# A three-helix minibinder against a mussel CARD protein

The binder covers a mostly helical surface near the N-terminus of a CARD domain-containing protein from Mytilus galloprovincialis. A strip of nonpolar side chains runs along it, bordered by polar and charged ones, and a short leucine-containing stretch near the C-terminus lies alongside. The binder has 84 residues and meets this surface mainly with its second and third helices.

Target sequence: MSVLPLFIDNVLERISKNMDHVHDEVLRKNCKFLKDNLKMEGLLDLMLEKGVFSPKMADEIRSKETTCDQTNTFFIILRRRGPKAFDVFMEGLKESSQTLVLERMEHSLGLDHVDQIH

Starting binder: MTIIEMFDYVLAQFDQIMRENNVTPKQREAFNLMKSELRIMKGMAQGILAGKADDPEEGRKFLAQKTKLLRDIIEDIREFKRAQ

In silico complex, binder last:
Amino acid sequence: MSVLPLFIDNVLERISKNMDHVHDEVLRKNCKFLKDNLKMEGLLDLMLEKGVFSPKMADEIRSKETTCDQTNTFFIILRRRGPKAFDVFMEGLKESSQTLVLERMEHSLGLDHVDQIH
Amino acid sequence: MTIIEMFDYVLAQFDQIMRENNVTPKQREAFNLMKSELRIMKGMAQGILAGKADDPEEGRKFLAQKTKLLRDIIEDIREFKRAQ
């Protein structure tokens, strides 16, 4: 039995368990900023296209009466979907040209666009 | 070895493992995901070490938790290389 698949599975499991707390804290710290600045329409379509959200999840988000409630529901669902969904969210910010939101999230994650990560 | 050095070591080891093995596209995707997540954790650790933590006690807990994670991954790397 090749040891490479087992190694990948073990390390990925360790990282995935640790990452949920990091993502939760970043989303919590930036909650007001995200409510004020996030544009959801194209982003939600991308999350569906990549399979990280289901049509039922999109319906739940869209059923909310205010943009604030939709944003809250979006992030509740995002946190439950795990680190792949968080990565798709970040890529979606790039693809939808939401540079202000992307830069804020990268800064909060320590991925400063100017200093080290370009 | 500092926590930042541990992050850099693990990231470099992932690159070496991908280089020295015939990884499938799915395996390469898994390595790239793991690297992306580790870079996020490294960035947060750098911020804490630079004194940017809102709550210093939570910062210390974060650093301790990630140090344990990195030690466990480094041991996994060692075991993988011994089994080669």

Every structure here is computed, and every gain or loss in binding is a prediction rather than a measurement. Each step makes one or more changes to the template, meaning the best binder so far.

## The edges of the nonpolar strip

Step 1 changes Leu33 to Met, Lys66 to Pro and Phe80 to Tyr. The set is predicted to be harmless, with no gain, so the template stays. Tyr80 covers target Val3, Leu4 and Phe7 as Phe did, while Met33 only grazes target Leu12. Pro66 gives up the hydrogen bond to target Asn18, but binder Phe62 and Gln65 pick up target His21, which may compensate.

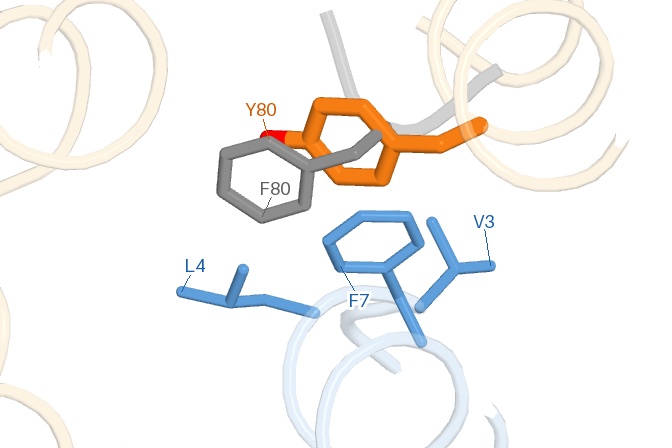
Phe80 to Tyr beside target Val3, Leu4 and Phe7, with the old side chain in gray, the new one in orange and the target's residues in blue. These views use one predicted model apiece and draw its polar contacts as dashes; the discussion ignores those that don't recur across predictions.

Step 2 changes Gln27 to Glu, Leu33 to Glu and Lys66 to Ile. This binder is more likely to bind, by the model, and becomes the template. Glu27 keeps target Ile8 and adds Leu4. Glu33 and Ile66 hold no steady contact, giving up target Leu12 and Asn18 respectively. Elsewhere, binder Met41 reaches target Val22, and binder Glu37 no longer sits close to the like charge of target Asp87. Either shift could help, but no single change can be credited.

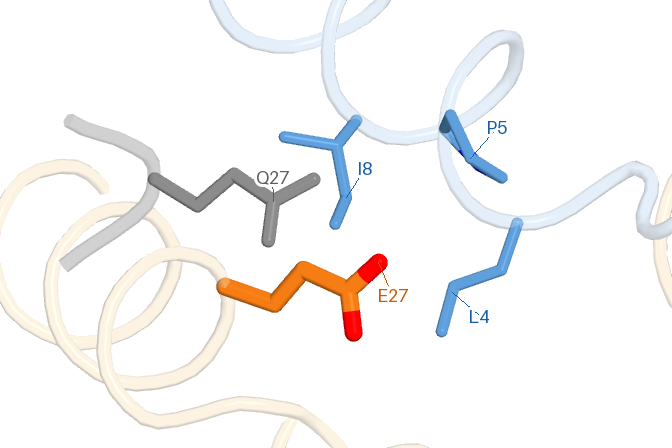
Gln27 to Glu, with target Leu4, Pro5 and Ile8.

## The face of the second helix

In step 3, Phe31 goes to Val, Met34 to Arg and Met41 to Trp. The result scores far below the template and is dropped. The old side chains span the target strip: Phe31 on Leu4, Phe7 and Ile8, Met34 on Val11, Leu12 and Ile15, and Met41 on Asn18, Met19 and Val22. The variant cannot be placed on the target with confidence. Lost packing, a buried charge and crowding are all plausible causes.

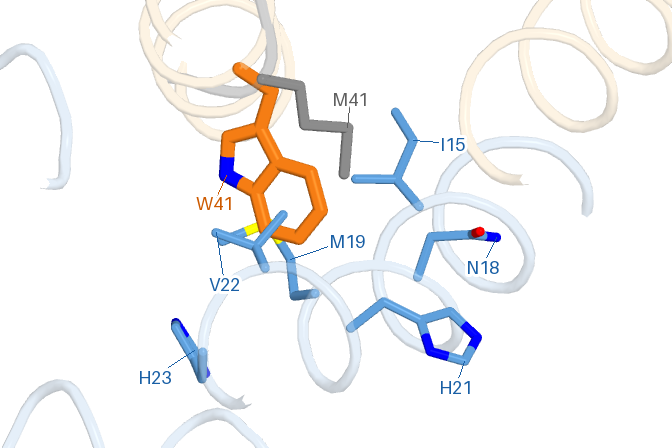
Met41 to Trp, laid onto the template's pose, near target Asn18, Met19 and Val22.

Step 4 changes only Glu37 to Ser, and the variant scores level with the template, which is kept. Glu lies against target Ile15 and Met19, which the shorter Ser hardly reaches. Either that packing is worth little, or removing a charge from beside nonpolar residues offsets its loss.

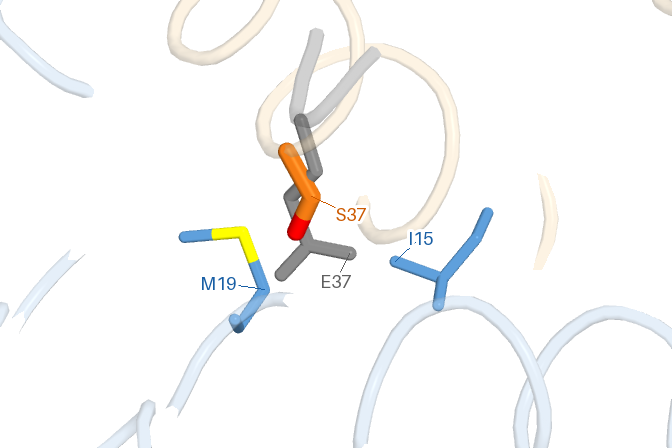
Glu37 to Ser, with target Ile15 and Met19.

Step 5 takes Phe31 to Tyr, Met34 to Leu and Asp55 to Arg. Together they are predicted to be harmful and are discarded. Leu34 retains Met's partners, target Val11, Leu12 and Ile15. Tyr31, however, loses target Leu4 and Phe7 and only brushes Ile8, perhaps because its hydroxyl suits this greasy patch poorly. Arg55 also presses a positive charge against target Arg28, which Asp scarcely met.

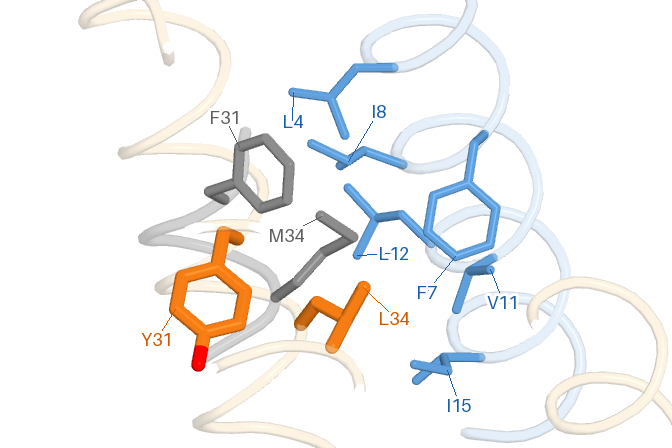
Met34 to Leu and Phe31 to Tyr, along the target strip from Leu4 to Ile15.

Gly43 to Ser, alone in step 6, is predicted to be harmless but no help, and is not adopted. Gly has no lasting contact, and Ser just skims target Leu109 and Gly110. There appears to be room here for a small side chain.

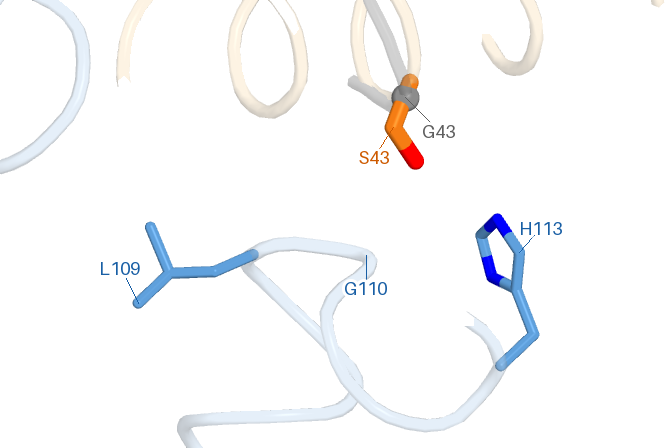
Gly43 to Ser, near target Leu109, Gly110 and His113.

## Around target Ile15 and along the third helix

Step 7 changes Glu37 to Phe, Gln65 to Tyr and Leu69 to Phe. The variant is less likely to bind, by the model, so the template stands. Phe37 extends beyond target Ile15 and Met19 to Pro83 and Lys84. Tyr65 adds target Asn18 to His21, and Phe69 keeps Leu's partners. Meanwhile binder Phe14 loses target Val11 and binder Leu38 loses target Ile15, suggesting that the rings gain their contacts at the expense of the existing fit.

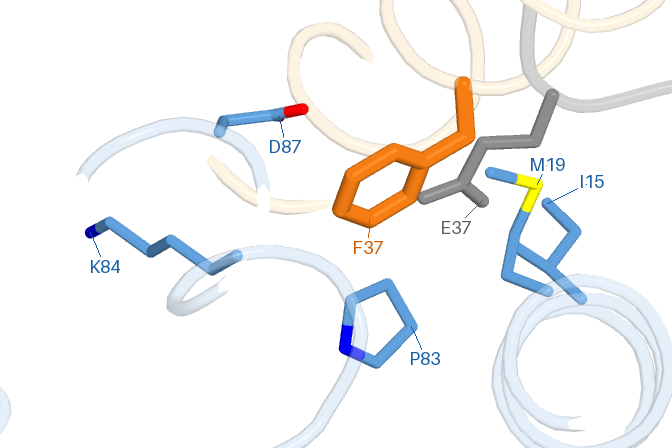
Glu37 to Phe, among target Ile15, Met19, Pro83, Lys84 and Asp87.

Step 8 combines Glu37 to Leu, Leu38 to Phe and Phe80 to His. It scores below the template and is set aside. Leu37 and Phe38 gain no new partners, while the smaller, more polar His80 keeps target Leu4 and Phe7 but lets go of Val3. The salt bridge from binder Asp54 to target Arg28 also goes, although binder Glu58 forms one instead. The cost cannot be assigned to one change.

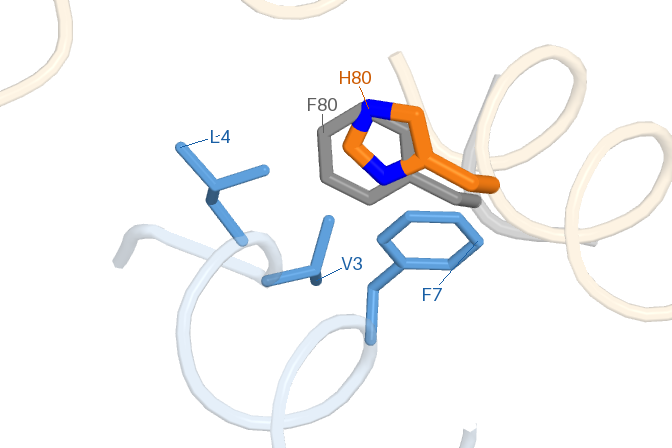
Phe80 to His, with target Val3, Leu4 and Phe7.

For step 9, Phe31 becomes Trp, Glu58 becomes Leu and Phe62 becomes Tyr. The prediction is that these are harmful, and none is kept. Despite its size, Trp31 makes no stable contact where Phe touched target Leu4, Phe7 and Ile8. Leu58 moves from target Arg28 to Lys29, and Tyr62 stays on target Val22 and Glu25. Binder residues 37, 40 and 41 also shed contacts, hinting at a shifted second helix.

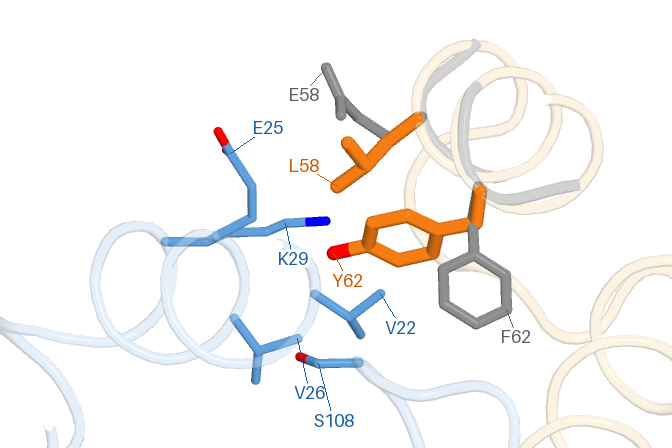
Phe62 to Tyr and Glu58 to Leu near target Val22, Glu25 and Lys29, with the old binder laid onto the new pose.

Step 10 changes Glu37 to Asn, Gly43 to Ser and Glu58 to Ala. The variant scores above the template and replaces it. The contacts hardly explain why: Asn37 still rests on target Ile15 and Met19, Ala58 still meets target Arg28, and Ser43 skims the target as in step 6, where it made no difference alone. Removing two negative charges may help, given target Asp87 near position 37 and target Glu25 near position 58.

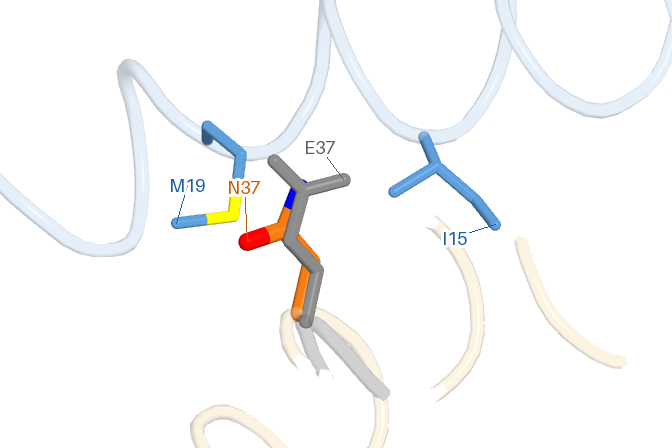
Glu37 to Asn, with target Ile15 and Met19.

## The flanks and target Asn18

Step 11 changes Phe14 to Tyr, Glu33 to Gln and Ser43 to Lys. Binding is about as likely as before, by the model, and the template is unchanged. The ring at 14 trades target Val11 for Phe7. Gln33 loses the salt bridge that Glu makes to target Lys84 in this template, while Lys43 settles against target Gly110. These exchanges may be minor or may cancel.

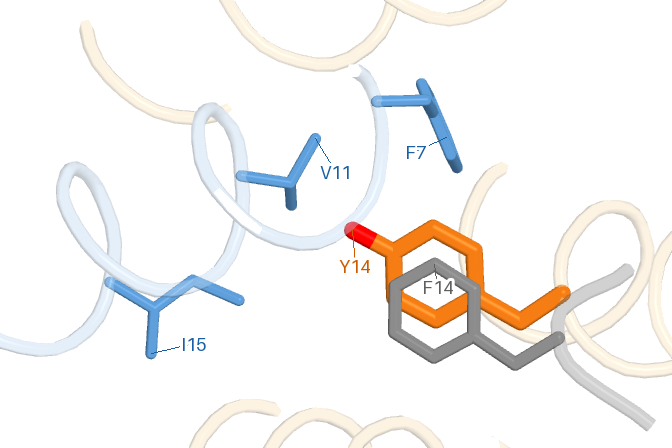
Phe14 to Tyr, with target Phe7, Val11 and Ile15.

Step 12 brings Ala30 to Met, Ala58 to Met and Phe80 to Tyr. The trio is predicted to be harmless, without improving on the template, and is left behind. Met30 packs against target Ile8, which Ala only grazed, and Met58 lies on target Arg28 as Ala did. Tyr80 again preserves the contacts with target Val3, Leu4 and Phe7. Extra nonpolar bulk at these edges seems to buy little.

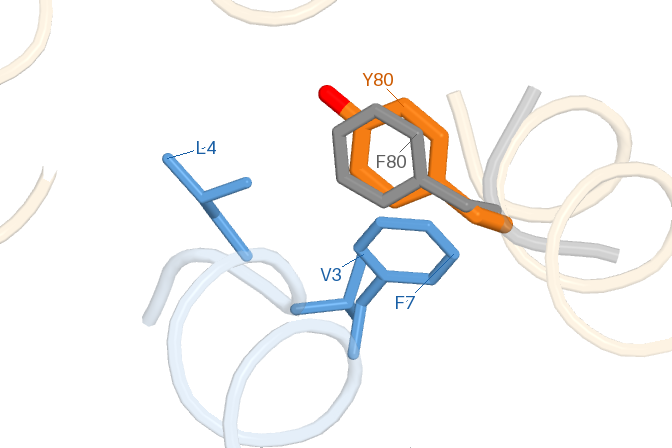
Phe80 to Tyr, against target Val3, Leu4 and Phe7.

Step 13 returns Ile66 to Lys. This single change is predicted to be helpful and gives the new template. Ile scarcely reaches target Asn18, whereas the long Lys both packs against it and donates a hydrogen bond. That pairing probably outweighs the contact lost between binder Leu69 and target Ile15. It also suggests that step 2 gained despite its change at 66.

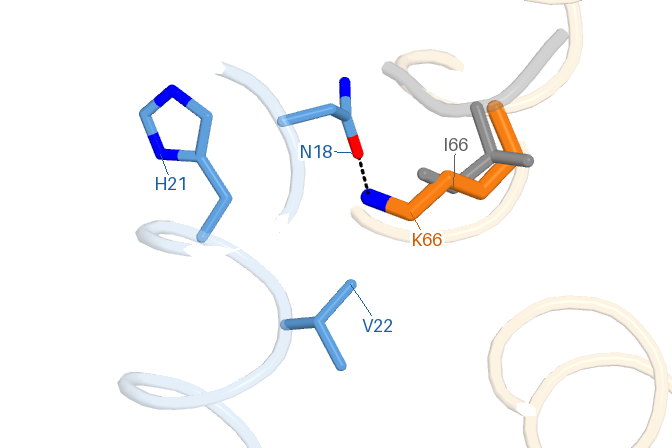
Ile66 to Lys, with target Asn18, His21 and Val22.

In step 14, Asn37 goes to His, Ala58 to Glu and Lys66 to Met. The variant scores below the template and is not retained. His37 adds packing on target Pro83 and a hydrogen bond to target Asp87. Glu58 bridges to target Lys29 but sits near the like charge of target Glu25. Met66 touches target Asn18 without hydrogen bonding, a likely cost in view of step 13. Binder Met41 also loses target Asn18 and Val22.

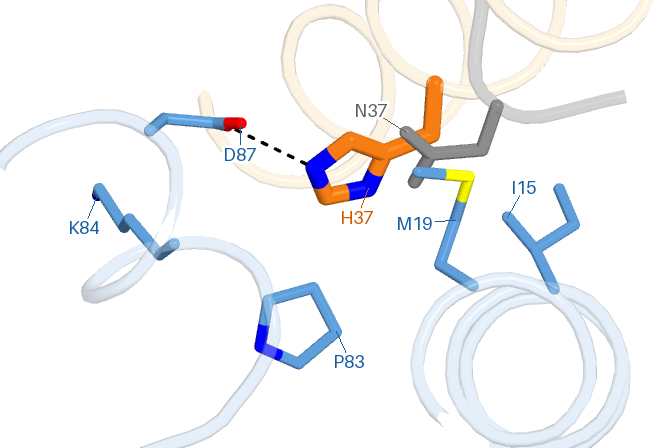
Asn37 to His, among target Ile15, Met19, Pro83, Lys84 and Asp87.

Lys68 to Ser, in step 15, scores alongside the template, which stays. Neither side chain has a steady partner on the target, so the position seems to matter little to the interface.

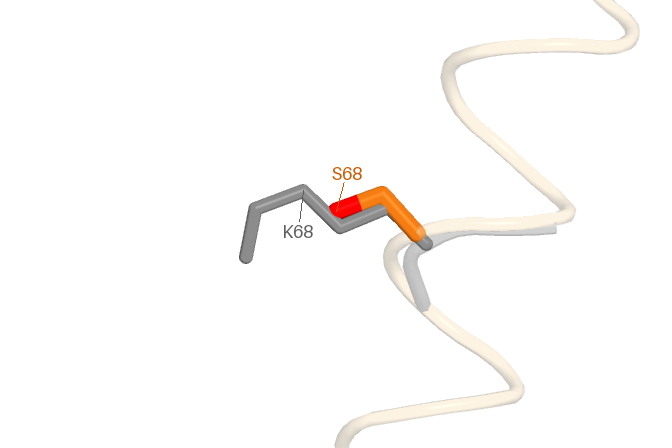
Lys68 to Ser, with no target residue close enough to draw.

## The strip from target Leu4 to Ile15

Step 16 changes Met34 to Gly, which is predicted to be harmless; with no gain, Met is retained. Met packs against target Val11, Leu12 and Ile15, while Gly only brushes the last two. Binder Phe14 now reaches target Ile15 and may partly fill the gap. Even a well-packed side chain can be dispensable in the model.

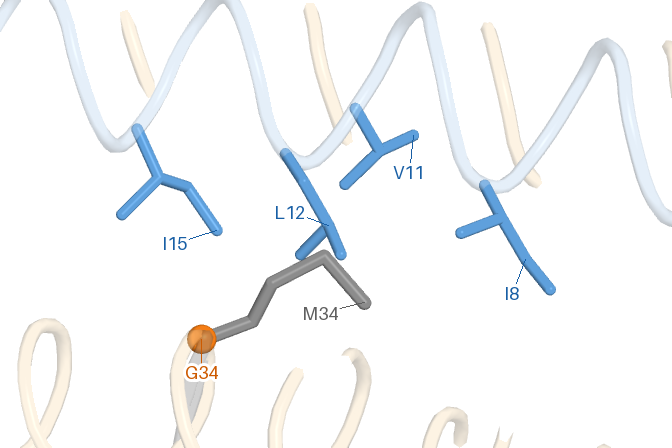
Met34 to Gly, with target Ile8, Val11, Leu12 and Ile15.

Step 17 changes Phe31 to Val, Asn37 to Gly and Ala58 to Ser. By the model this binder is less likely to bind, and it is dropped. Val31 keeps target Ile8 but falls short of Leu4 and Phe7, and Gly37 all but leaves target Ile15 and Met19. Ser58 gains a hydrogen bond to target Glu25, while binder Asp54 loses its salt bridge to target Arg28. Since Ser was tolerated at 37, the missing ring is a likelier cause than the shortening there.

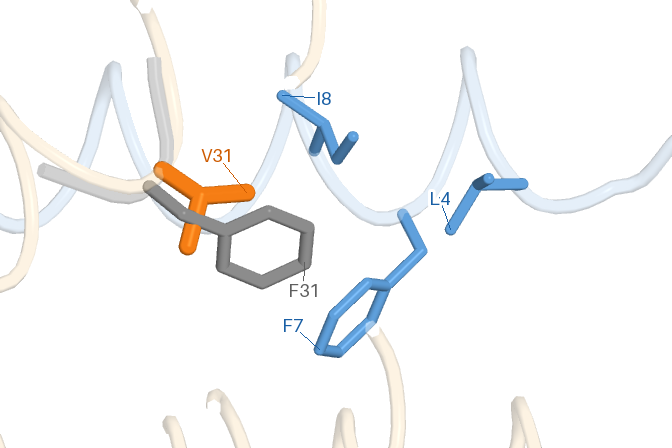
Phe31 to Val, with target Leu4, Phe7 and Ile8.

Step 18 makes Phe31 to Leu, Asp54 to Glu and Ile77 to Val. The combination is predicted to be harmful, and the template holds. Leu31 also retains only target Ile8, so nonpolar character alone seems insufficient. Glu54 moves away from target Glu25, loses the bridge to target Arg28 and just grazes Lys29. Val77 maintains Ile's contact with target Phe7.

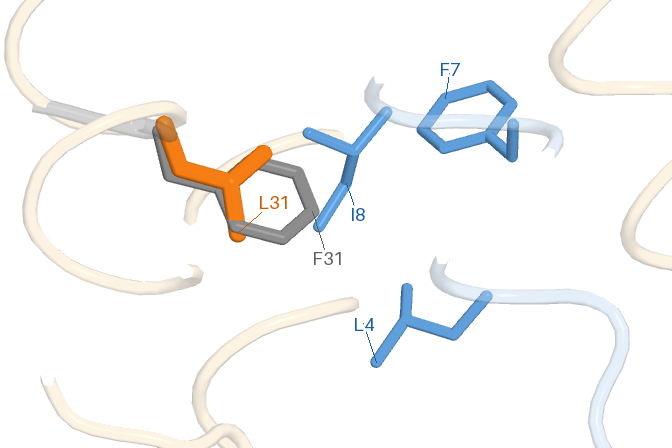
Phe31 to Leu, with target Leu4, Phe7 and Ile8.

Step 19 changes Phe31 to Val, Leu69 to Trp and Ala83 to Tyr. It scores below the template and is not carried forward. Val31 is again left with target Ile8, and Tyr83 loses Ala's contact with target Val3. Trp69 adds target Ile15 to Arg14 and Asn18, but binder Ile73 comes off target Val11 and Ile15, as though displaced by the large ring.

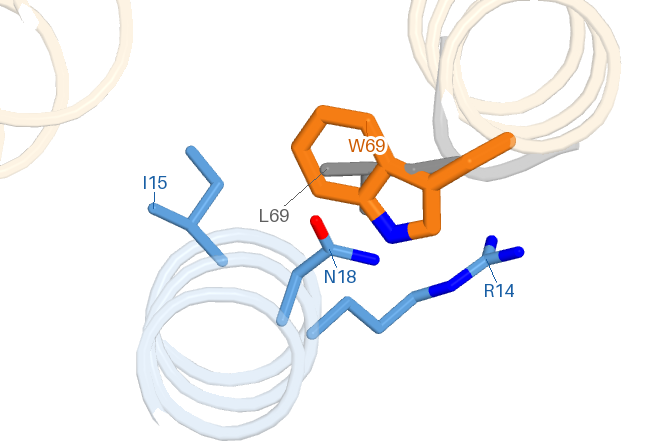
Leu69 to Trp, with target Arg14, Ile15 and Asn18.

## The interface as a whole

The best design is the template from step 13. It scores far above the starting binder, and its interface is predicted with confidence. It carries Gln27 to Glu, Leu33 to Glu, Glu37 to Asn, Gly43 to Ser and Glu58 to Ala, with the original Lys66 restored.

Final binder: MTIIEMFDYVLAQFDQIMRENNVTPKEREAFNEMKSNLRIMKSMAQGILAGKADDPEAGRKFLAQKTKLLRDIIEDIREFKRAQ

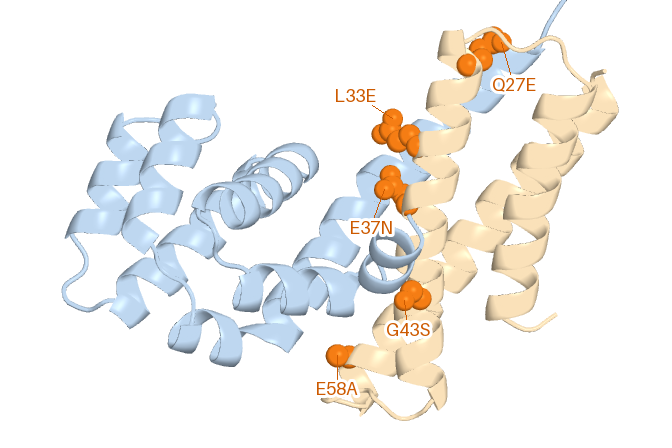
The final complex, with the target in pale blue, the binder in pale orange and the side chains that differ from the start as orange spheres.

The predictions favor close nonpolar cover of the target strip. Binder Phe31 spans target Leu4, Phe7 and Ile8, and every variant replacing it fares worse, though always alongside other changes. Position 80 takes Phe or Tyr over target Val3, Leu4 and Phe7. Binder Phe14, Leu38, Ile73 and Met41 continue the cover across target Val11, Ile15, Met19 and Val22, while Met34 can be spared.

Along the polar border, the best-isolated preference is for Lys at binder position 66, hydrogen bonding to target Asn18. Binder Asp72 and Asp76 pair with target Arg14 in the model, though neither is varied, and binder Asp54 pairs with target Arg28. The favored design has modest, uncharged side chains at 37 and 58.

On the evidence of combined changes, the predictions argue against rings at binder positions 37 and 69, a positive charge facing target Arg28, and added bulk that displaces neighboring side chains from the strip.